The target is the RNA polymerase sigma-70 region 2 domain-containing protein from Sinomicrobium.

Target sequence: MENPEEQTVTVNTLQSLKEGDLYAREIVCRQYETRVRLYIFSLVKSKRITDEIVREICTKVWEQRKDIRPESFDSYVLALCKDITYRKLVQIFREPTSREQLWKDIIALRR

Starting binder, the first baseline: DEEEKLIRIIKAAARASAEWTAEMPPEDRKLVFNDSLDLLLNVIRELAEEGLLSKEKMEELEREVERILEEARKEAEKKD

Co-folded model of the target and the binder:
Amino acid sequence: MENPEEQTVTVNTLQSLKEGDLYAREIVCRQYETRVRLYIFSLVKSKRITDEIVREICTKVWEQRKDIRPESFDSYVLALCKDITYRKLVQIFREPTSREQLWKDIIALRR
Amino acid sequence: DEEEKLIRIIKAAARASAEWTAEMPPEDRKLVFNDSLDLLLNVIRELAEEGLLSKEKMEELEREVERILEEARKEAEKKD
């Protein structure tokens, strides 16, 4: 569950982001990145792939910034995260080489 | 046996996800367990639609992934 204080800060920053403020972009991306990164890494076990997904999320948020509704932004980011991660996981499991690499990454983490 | 390898790797990913999620702060843990389960089930279903898993194996794998995540969630709650 999102912290109400974080939502309040994000709301003010989200209005600046809609207006094209690059500083607001940095704040919003960093605020969501930490939480999103932990979730994504738990599933893909690859810093490289996690970084790719995080960048894709931030890019999409920026591209769609004028349509941002602050009251539903958390849901929007979550849905975007799930959709992008879903597609990456399907790609990984679909390809034998990629799924074998995931297996090796998982085994290494258990050390 | 590529299907069997795929099944083993998906189970391993579920276990790794469960272990990682169990170490998260309690306030985040429930959401991430639920989201991880939904995500993995959707991935399993897509792979089956693409012919990489038989429907029978898909259904078995869905049940096993549910069991893995639920058991990890319960174990995490015991340590709280």

Every structure, contact and binding effect described here is inferred by computation; none has been observed in an experiment.

## Trial 1: R8A/E19R

Both substitutions are in the binder's first helix. Arg8 has no steady contact with the target, while Glu19 forms a salt bridge with the target's Arg110. R8A trims a long charged side chain to a methyl group, and E19R reverses the charge.

In silico, the variant matches the baseline, which stays in place. Ala8 still touches nothing, and Arg19 now sits close to Arg110, like charge near like. Binder Ala16 gains packing against the target's Lys45. The contacts don't show why losing the salt bridge costs so little, and with two substitutions made together, one could be masking the other.

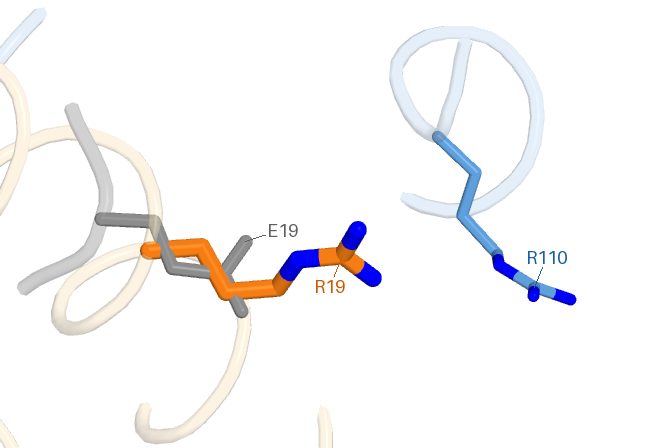
Close-up of E19R, with the old side chain in gray, the new one in orange and the target's Arg110 in blue. These views use one predicted model apiece and draw its polar contacts as dashes; only those that persist from model to model count as bonds in the text.

## Trial 2: E19L/L47A

Position 19 changes again, this time to a neutral, greasy leucine. The baseline's Glu19 pairs with the target's Arg110. Leu47, in the second helix, packs against the target's Phe93, and L47A removes most of that side chain.

This variant underperforms in silico by a wide margin, and the baseline is kept. The model no longer places the binder reliably, so no new contacts can be read. Lost greasy surface against Phe93 is a plausible cause, but the pair doesn't separate L47A from E19L.

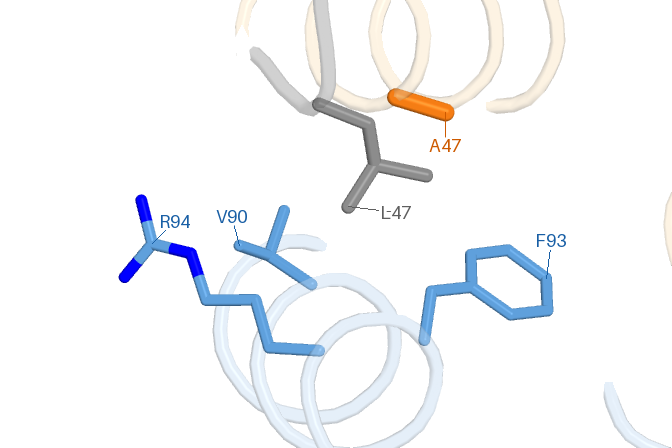
Close-up of L47A, with the target's Val90, Phe93 and Arg94.

## Trial 3: L47F/E50D

Here Leu47, the Phe93 neighbor, becomes a larger aromatic residue. One turn further along the same helix, Glu50 forms a salt bridge with the target's Arg94. E50D keeps the negative charge on a shorter side chain.

Again the variant underperforms heavily in silico, and the baseline does not move. There is no trustworthy pose from which to describe Phe47 or Asp50. The added bulk and the shortened acid are both possible causes, and this trial cannot tell them apart.

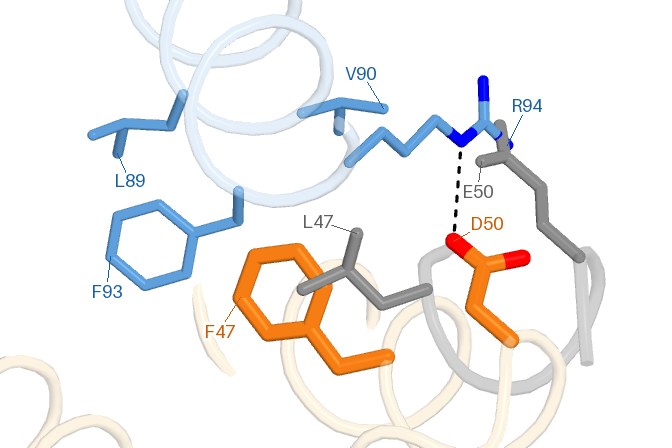
Close-up of L47F and E50D, with the target's Leu89, Val90, Phe93 and Arg94.

## Trial 4: A13R/E46Q

Ala13, in the middle of helix 1, only grazes the target's Phe93 and Ile106. Glu46, in helix 2, hydrogen-bonds to Tyr86 and packs on Tyr86 and Val90. A13R adds a long, positively charged side chain; E46Q removes a negative charge at nearly constant size.

The variant and the baseline match in silico, so the baseline carries on. Arg13 hydrogen-bonds to the backbone of the target's Leu43 and Val44 and packs on both residues. Gln46 keeps only Val90. Elsewhere, Ala16 touches Lys45 and Ser17 hydrogen-bonds to the backbone of Ser42. The gains at position 13 may be offset by the losses at 46, though the pair leaves this open.

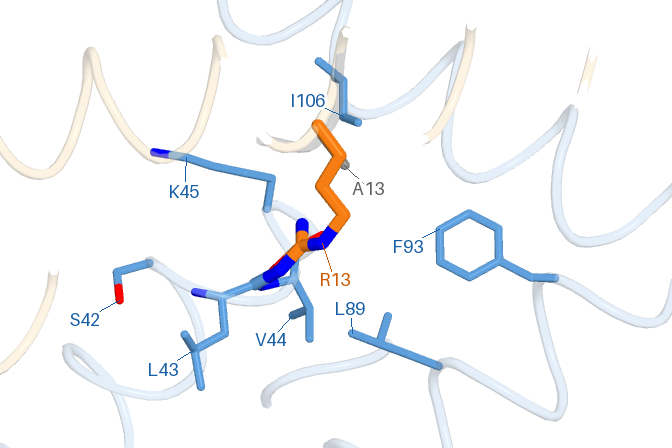
Close-up of A13R, with the target's Ser42, Leu43, Val44, Lys45, Leu89, Phe93 and Ile106.

## Trial 5: E50N/L52A

Both positions meet the target's Arg94: Glu50, near the end of helix 2, through a salt bridge, and Leu52, in the loop that follows, through packing. E50N removes the charge, and L52A removes most of the greasy side chain.

In silico the variant underperforms plainly, leaving the baseline unchanged. Asn50 still rests against Arg94 but has no charge to pair with it, and Ala52 has no steady contact. Binder Leu47 picks up Arg94 and Ala16 picks up Lys45, while Leu39 loses Leu89. Weaker attraction to the positive Arg94 is a likely reason, with the two substitutions' shares unresolved.

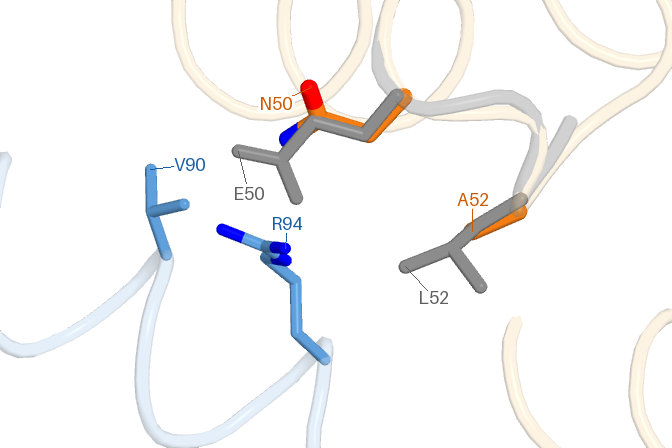
Close-up of E50N and L52A, with the target's Val90 and Arg94.

## Trial 6: L39F

This single substitution falls in the middle of helix 2. Leu39 packs among the target's Leu43, Thr85, Tyr86 and Leu89. Phenylalanine is also greasy, but it is larger and carries a flat ring.

The baseline survives, because L39F underperforms in silico by a large margin. Phe39 keeps Leu43, Thr85 and Tyr86 but loses Leu89, and the neighboring Val43 loses Leu89 too. A new salt bridge between binder Glu46 and target Arg94 does not make up for this. The ring is probably too bulky for a site that leucine fills well.

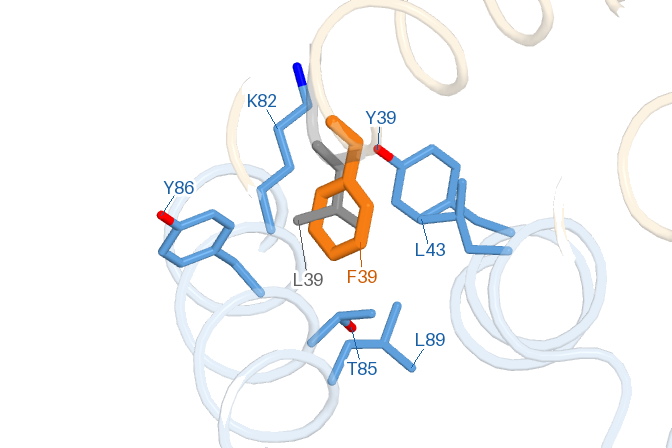
Close-up of L39F, with the target's Tyr39, Leu43, Lys82, Thr85, Tyr86 and Leu89.

## Trial 7: L6F/E27S

Leu6, near the start of helix 1, packs on the target's Phe93 and Arg99. Glu27, at the start of helix 2, has no steady target contact. L6F swaps an aliphatic side chain for an aromatic one, and E27S swaps an acid for a small polar residue.

Once more the variant falls far short: it underperforms in silico, and the baseline remains. Phe6 touches the same two target residues as Leu6, and Ser27 touches none. Glu46 gains a salt bridge with Arg94, while Val32 loses its packing on Tyr39. These contacts don't explain so large a drop.

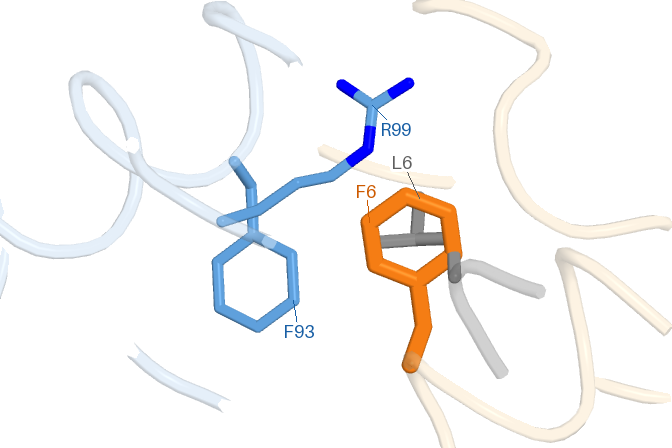
Close-up of L6F, with the target's Phe93 and Arg99.

## Trial 8: S17A/W20Y/T21I

Three substitutions cluster toward the end of helix 1. Ser17 only brushes the target's Ser42 and Leu43, Trp20 packs on Phe41 and Ser42, and Thr21 has no steady contact. S17A removes a hydroxyl, W20Y exchanges one aromatic residue for a smaller one with a hydroxyl, and T21I adds greasy surface.

This variant outperforms the baseline in silico and replaces it. Ala17 still makes only light contact, now reaching Lys45 as well. Tyr20 packs on Leu38 and Ser42, and Ile21 touches nothing. The contacts shift rather than clearly grow, so they don't explain the gain or say which substitution brings it.

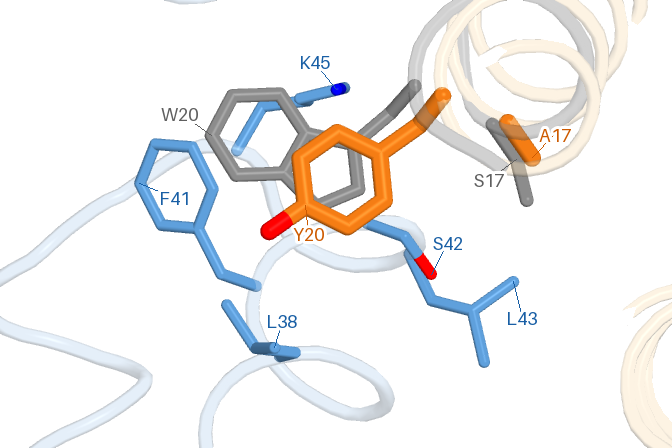
Close-up of S17A and W20Y, with the target's Leu38, Phe41, Ser42, Leu43 and Lys45.

## Trial 9: V43T

Val43, in helix 2, packs against the target's Tyr86, Leu89, Val90 and Phe93. Threonine has nearly the same size and shape, but a hydroxyl takes the place of one methyl group.

V43T underperforms the new baseline in silico, by a plain margin, and is not carried forward. Thr43 keeps Val90 and Phe93 but loses Tyr86 and Leu89. Since size barely changes, the likely reason is polarity: a hydroxyl is a poor match for greasy surroundings.

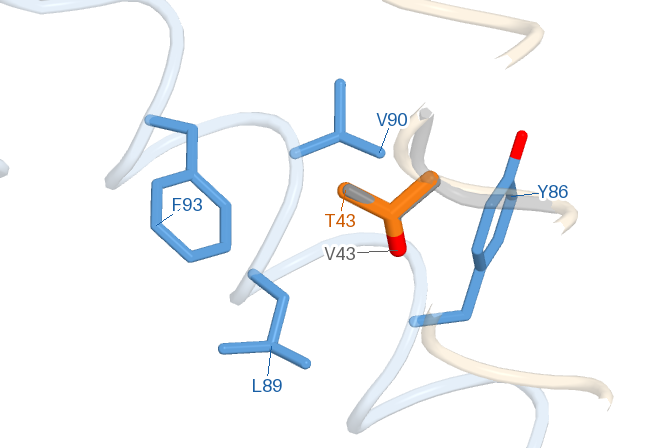
Close-up of V43T, with the target's Tyr86, Leu89, Val90 and Phe93.

## Trial 10: L6Y/L52M

Leu6 again gives way to an aromatic residue, this time one with a hydroxyl. Its contacts in the baseline are the target's Phe93 and Arg99. In the loop, Leu52 packs on Arg94, and L52M exchanges it for a longer, more flexible greasy side chain.

In silico, the variant underperforms severely, so the baseline stands. The predicted complex is too uncertain to show where Tyr6 or Met52 goes. Tyrosine's added bulk and polarity may suit position 6 poorly, but L52M could share the blame.

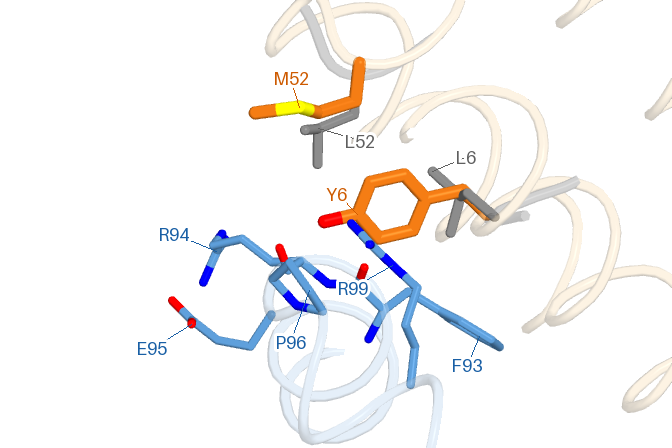
Close-up of L6Y and L52M, with the variant laid onto the earlier design's pose beside the target's Phe93, Arg94, Glu95, Pro96 and Arg99.

## Trial 11: L39I/N42D

Leu39 packs on the target's Leu43, Thr85, Tyr86 and Leu89; Asn42, a turn later, packs on Tyr86. L39I keeps the size and greasiness but moves the branch point, and N42D introduces a negative charge.

The result matches the baseline in silico, and the baseline is retained. Ile39 gives up Leu89 but reaches Tyr39 and Lys82, and Asp42 stays on Tyr86. Ile21 gains Ser42 and Ser36 gains Leu43, while Tyr20 loses Leu38. Isoleucine's similar size and greasiness probably let it stand in for leucine.

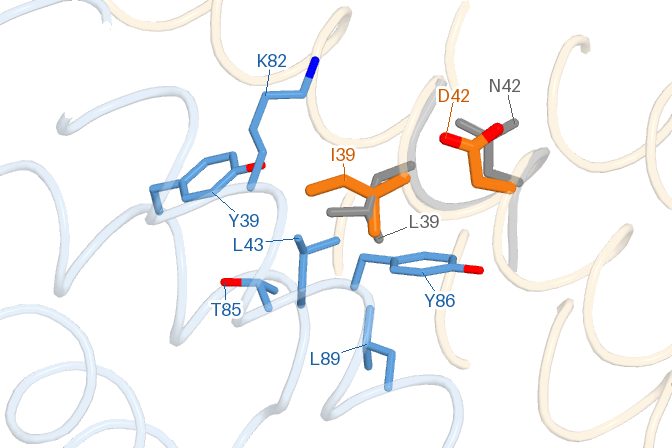
Close-up of L39I and N42D, with the target's Tyr39, Leu43, Lys82, Thr85, Tyr86 and Leu89.

## Trial 12: A13H/K78A

Position 13 returns, where Ala13 only skims the target's Phe93 and Ile106. A13H installs a medium-sized aromatic ring that can also hydrogen-bond. Lys78, near the end of the third helix, has no steady target contact, and K78A shortens it.

The variant outperforms in silico and becomes the baseline. His13 hydrogen-bonds to the backbone of the target's Leu43 and Val44 and packs on Val44, Phe93, Leu102 and Ile106; Ala78 touches nothing. Ile9 gains Glu100, Tyr20 trades Leu38 for Lys45, Val32 gains Ser42, and Asp35 loses its packing on Lys82. Histidine's mix of ring and polar groups plausibly suits this spot, though K78A is not ruled out as a contributor.

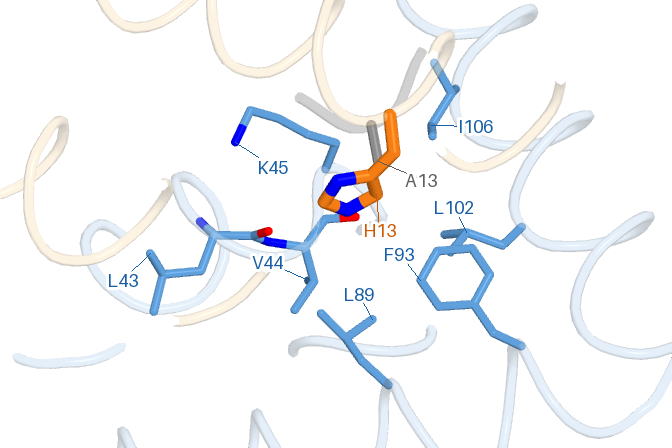
Close-up of A13H, with the target's Leu43, Val44, Lys45, Leu89, Phe93, Leu102 and Ile106.

## Trial 13: S36L

Ser36 lies in the first half of helix 2 and makes only slight contact with the target's Ser42 and Leu43. S36L replaces a small polar side chain with a larger greasy one.

On its own, this substitution outperforms the baseline in silico and is carried forward. Leu36 packs firmly on Leu43. The gain comes despite losses elsewhere: His13 gives up its hydrogen bond to the backbone of Val44 and its packing on Leu102, and Val32 leaves Ser42. Greasy surface meeting greasy surface at Leu43 is the likely benefit.

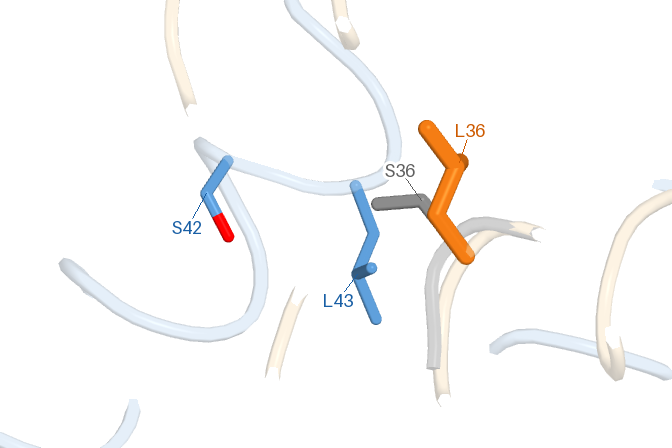
Close-up of S36L, with the target's Ser42 and Leu43.

## Trial 14: I10A/Y20V/D35Y

In helix 1, Ile10 packs on the target's Phe93 and Tyr20 on Phe41, Ser42 and Lys45. In helix 2, Asp35 hydrogen-bonds to and packs on Tyr39 and forms a salt bridge with Lys82. I10A shrinks a greasy contact, Y20V removes an aromatic ring, and D35Y replaces an acid with a bulky aromatic residue.

The variant underperforms drastically in silico, and the baseline holds. No dependable pose emerges, so the fate of each contact is unknown. Losing the acid opposite Lys82 may well hurt, but three substitutions at once leave the cause unsettled.

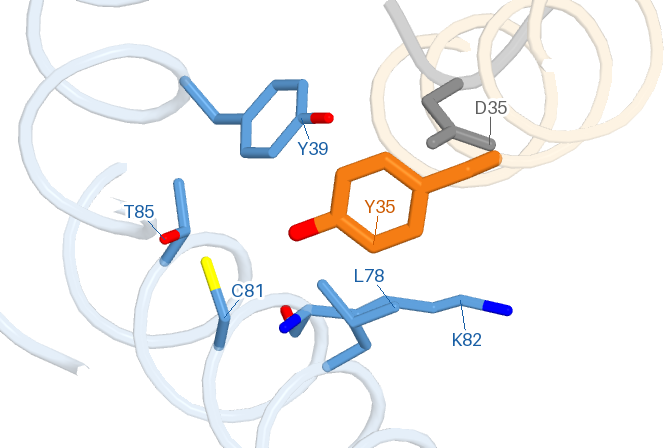
Close-up of D35Y, with the target's Tyr39, Leu78, Cys81, Lys82 and Thr85.

## Trial 15: I10R/Y20R

The same two helix 1 positions now both receive arginine. In the baseline, Ile10 packs on the target's Phe93, and Tyr20 covers Phe41, Ser42 and Lys45.

With both changes in place, the design underperforms in silico by a wide margin, and the baseline stays. Arg10 still lies against Phe93, but Arg20 keeps only Ser42, and His13 loses Phe93. Positive charge brought near the positive Lys45 is one likely problem; how much each arginine costs is unclear.

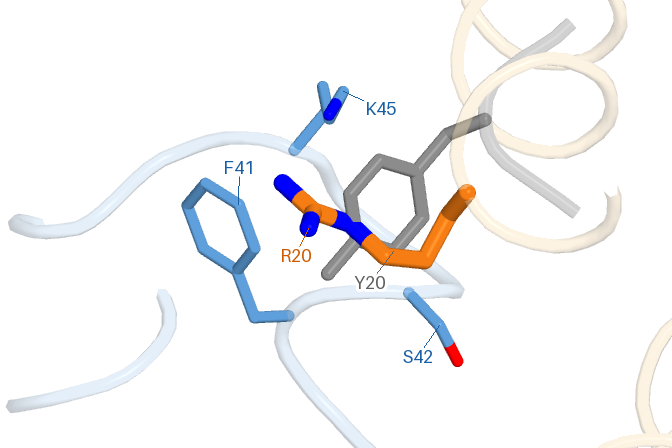
Close-up of Y20R, with the target's Phe41, Ser42 and Lys45.

## Trial 16: L47F

L47F reappears, now without a partner. Leu47 packs on the target's Phe93 in the baseline.

Alone, it underperforms in silico, plainly rather than drastically, and the baseline is unchanged. Phe47 actually touches more of the target: Val90, Phe93 and Arg94. Yet Leu6 loses Arg99, Ile9 loses Glu100 and Leu52 loses Arg94. The larger ring probably gains its own contacts at its neighbors' expense.

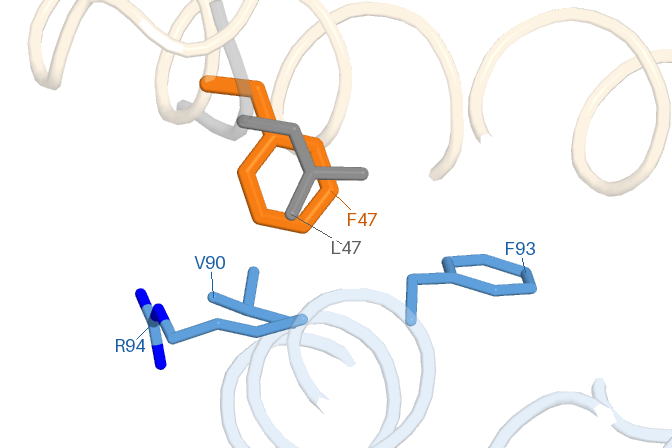
Close-up of L47F, with the target's Val90, Phe93 and Arg94.

## Trial 17: E23P/D35N/V43A

Glu23, near the end of helix 1, packs on and forms a salt bridge with the target's Arg111. Asp35 bonds to Tyr39 and pairs with Lys82, and Val43 packs on Tyr86, Val90 and Phe93. E23P and D35N each remove a negative charge, and V43A trims a greasy side chain.

In silico the variant underperforms by a large margin and is not carried forward. Pro23 has no steady contact, Asn35 keeps only the hydrogen bond to Tyr39, and Ala43 just grazes Tyr86 and Val90. Leu39 also loses Leu43. New contacts from Leu40 to Phe93, and from Asn42 and Glu46 to Tyr86, don't compensate. Two lost salt bridges and a thinner greasy contact all point the same way, without showing which matters most.

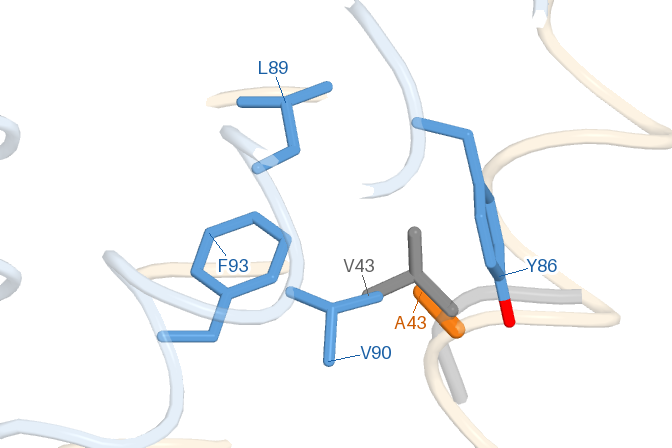
Close-up of V43A, with the target's Tyr86, Leu89, Val90 and Phe93.

## The final design

The best design is the baseline set by S36L. It carries A13H, S17A, W20Y, T21I, S36L and K78A, and it outperforms the starting binder in silico by a wide margin.

Final binder sequence: DEEEKLIRIIKAHARAAAEYIAEMPPEDRKLVFNDLLDLLLNVIRELAEEGLLSKEKMEELEREVERILEEARKEAEAKD

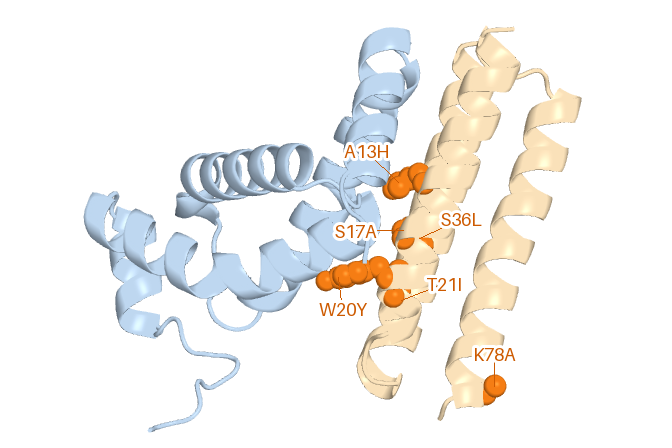
The whole final complex, with the target in pale blue, the binder in pale orange and the side chains that differ from the start as orange spheres.

## What this target wants from a binder

The predictions favor a greasy core ringed by well-placed charges. At the core, the target's Leu43, Tyr86, Leu89, Val90 and Phe93 meet binder positions 6, 10, 36, 39, 43 and 47. Leucine is favored at 36, and leucine or probably isoleucine at 39, where phenylalanine costs a great deal. Position 43 favors valine over threonine, and position 47 favors leucine over phenylalanine. Aromatic residues at 6, and alanine or arginine at 10, appear only in losing combinations, so caution there is sensible but not proven.

Position 13 favors a side chain that can both pack and hydrogen-bond to the backbone around Leu43. Histidine is the best seen, and arginine is tolerated, each tested with a partner. Tyrosine works at position 20 beside Phe41, Ser42 and Lys45, while valine and arginine occur there only in failing sets.

Around the rim, acids at 23, 35 and 50 face the target's Arg111, Lys82 and Arg94. Keeping them is the safer reading, although every test of them was a combination. The acid at 19 looks more dispensable. The broader caution is that extra contacts or extra bulk at one position don't guarantee a better prediction, especially when neighboring side chains lose their own hold.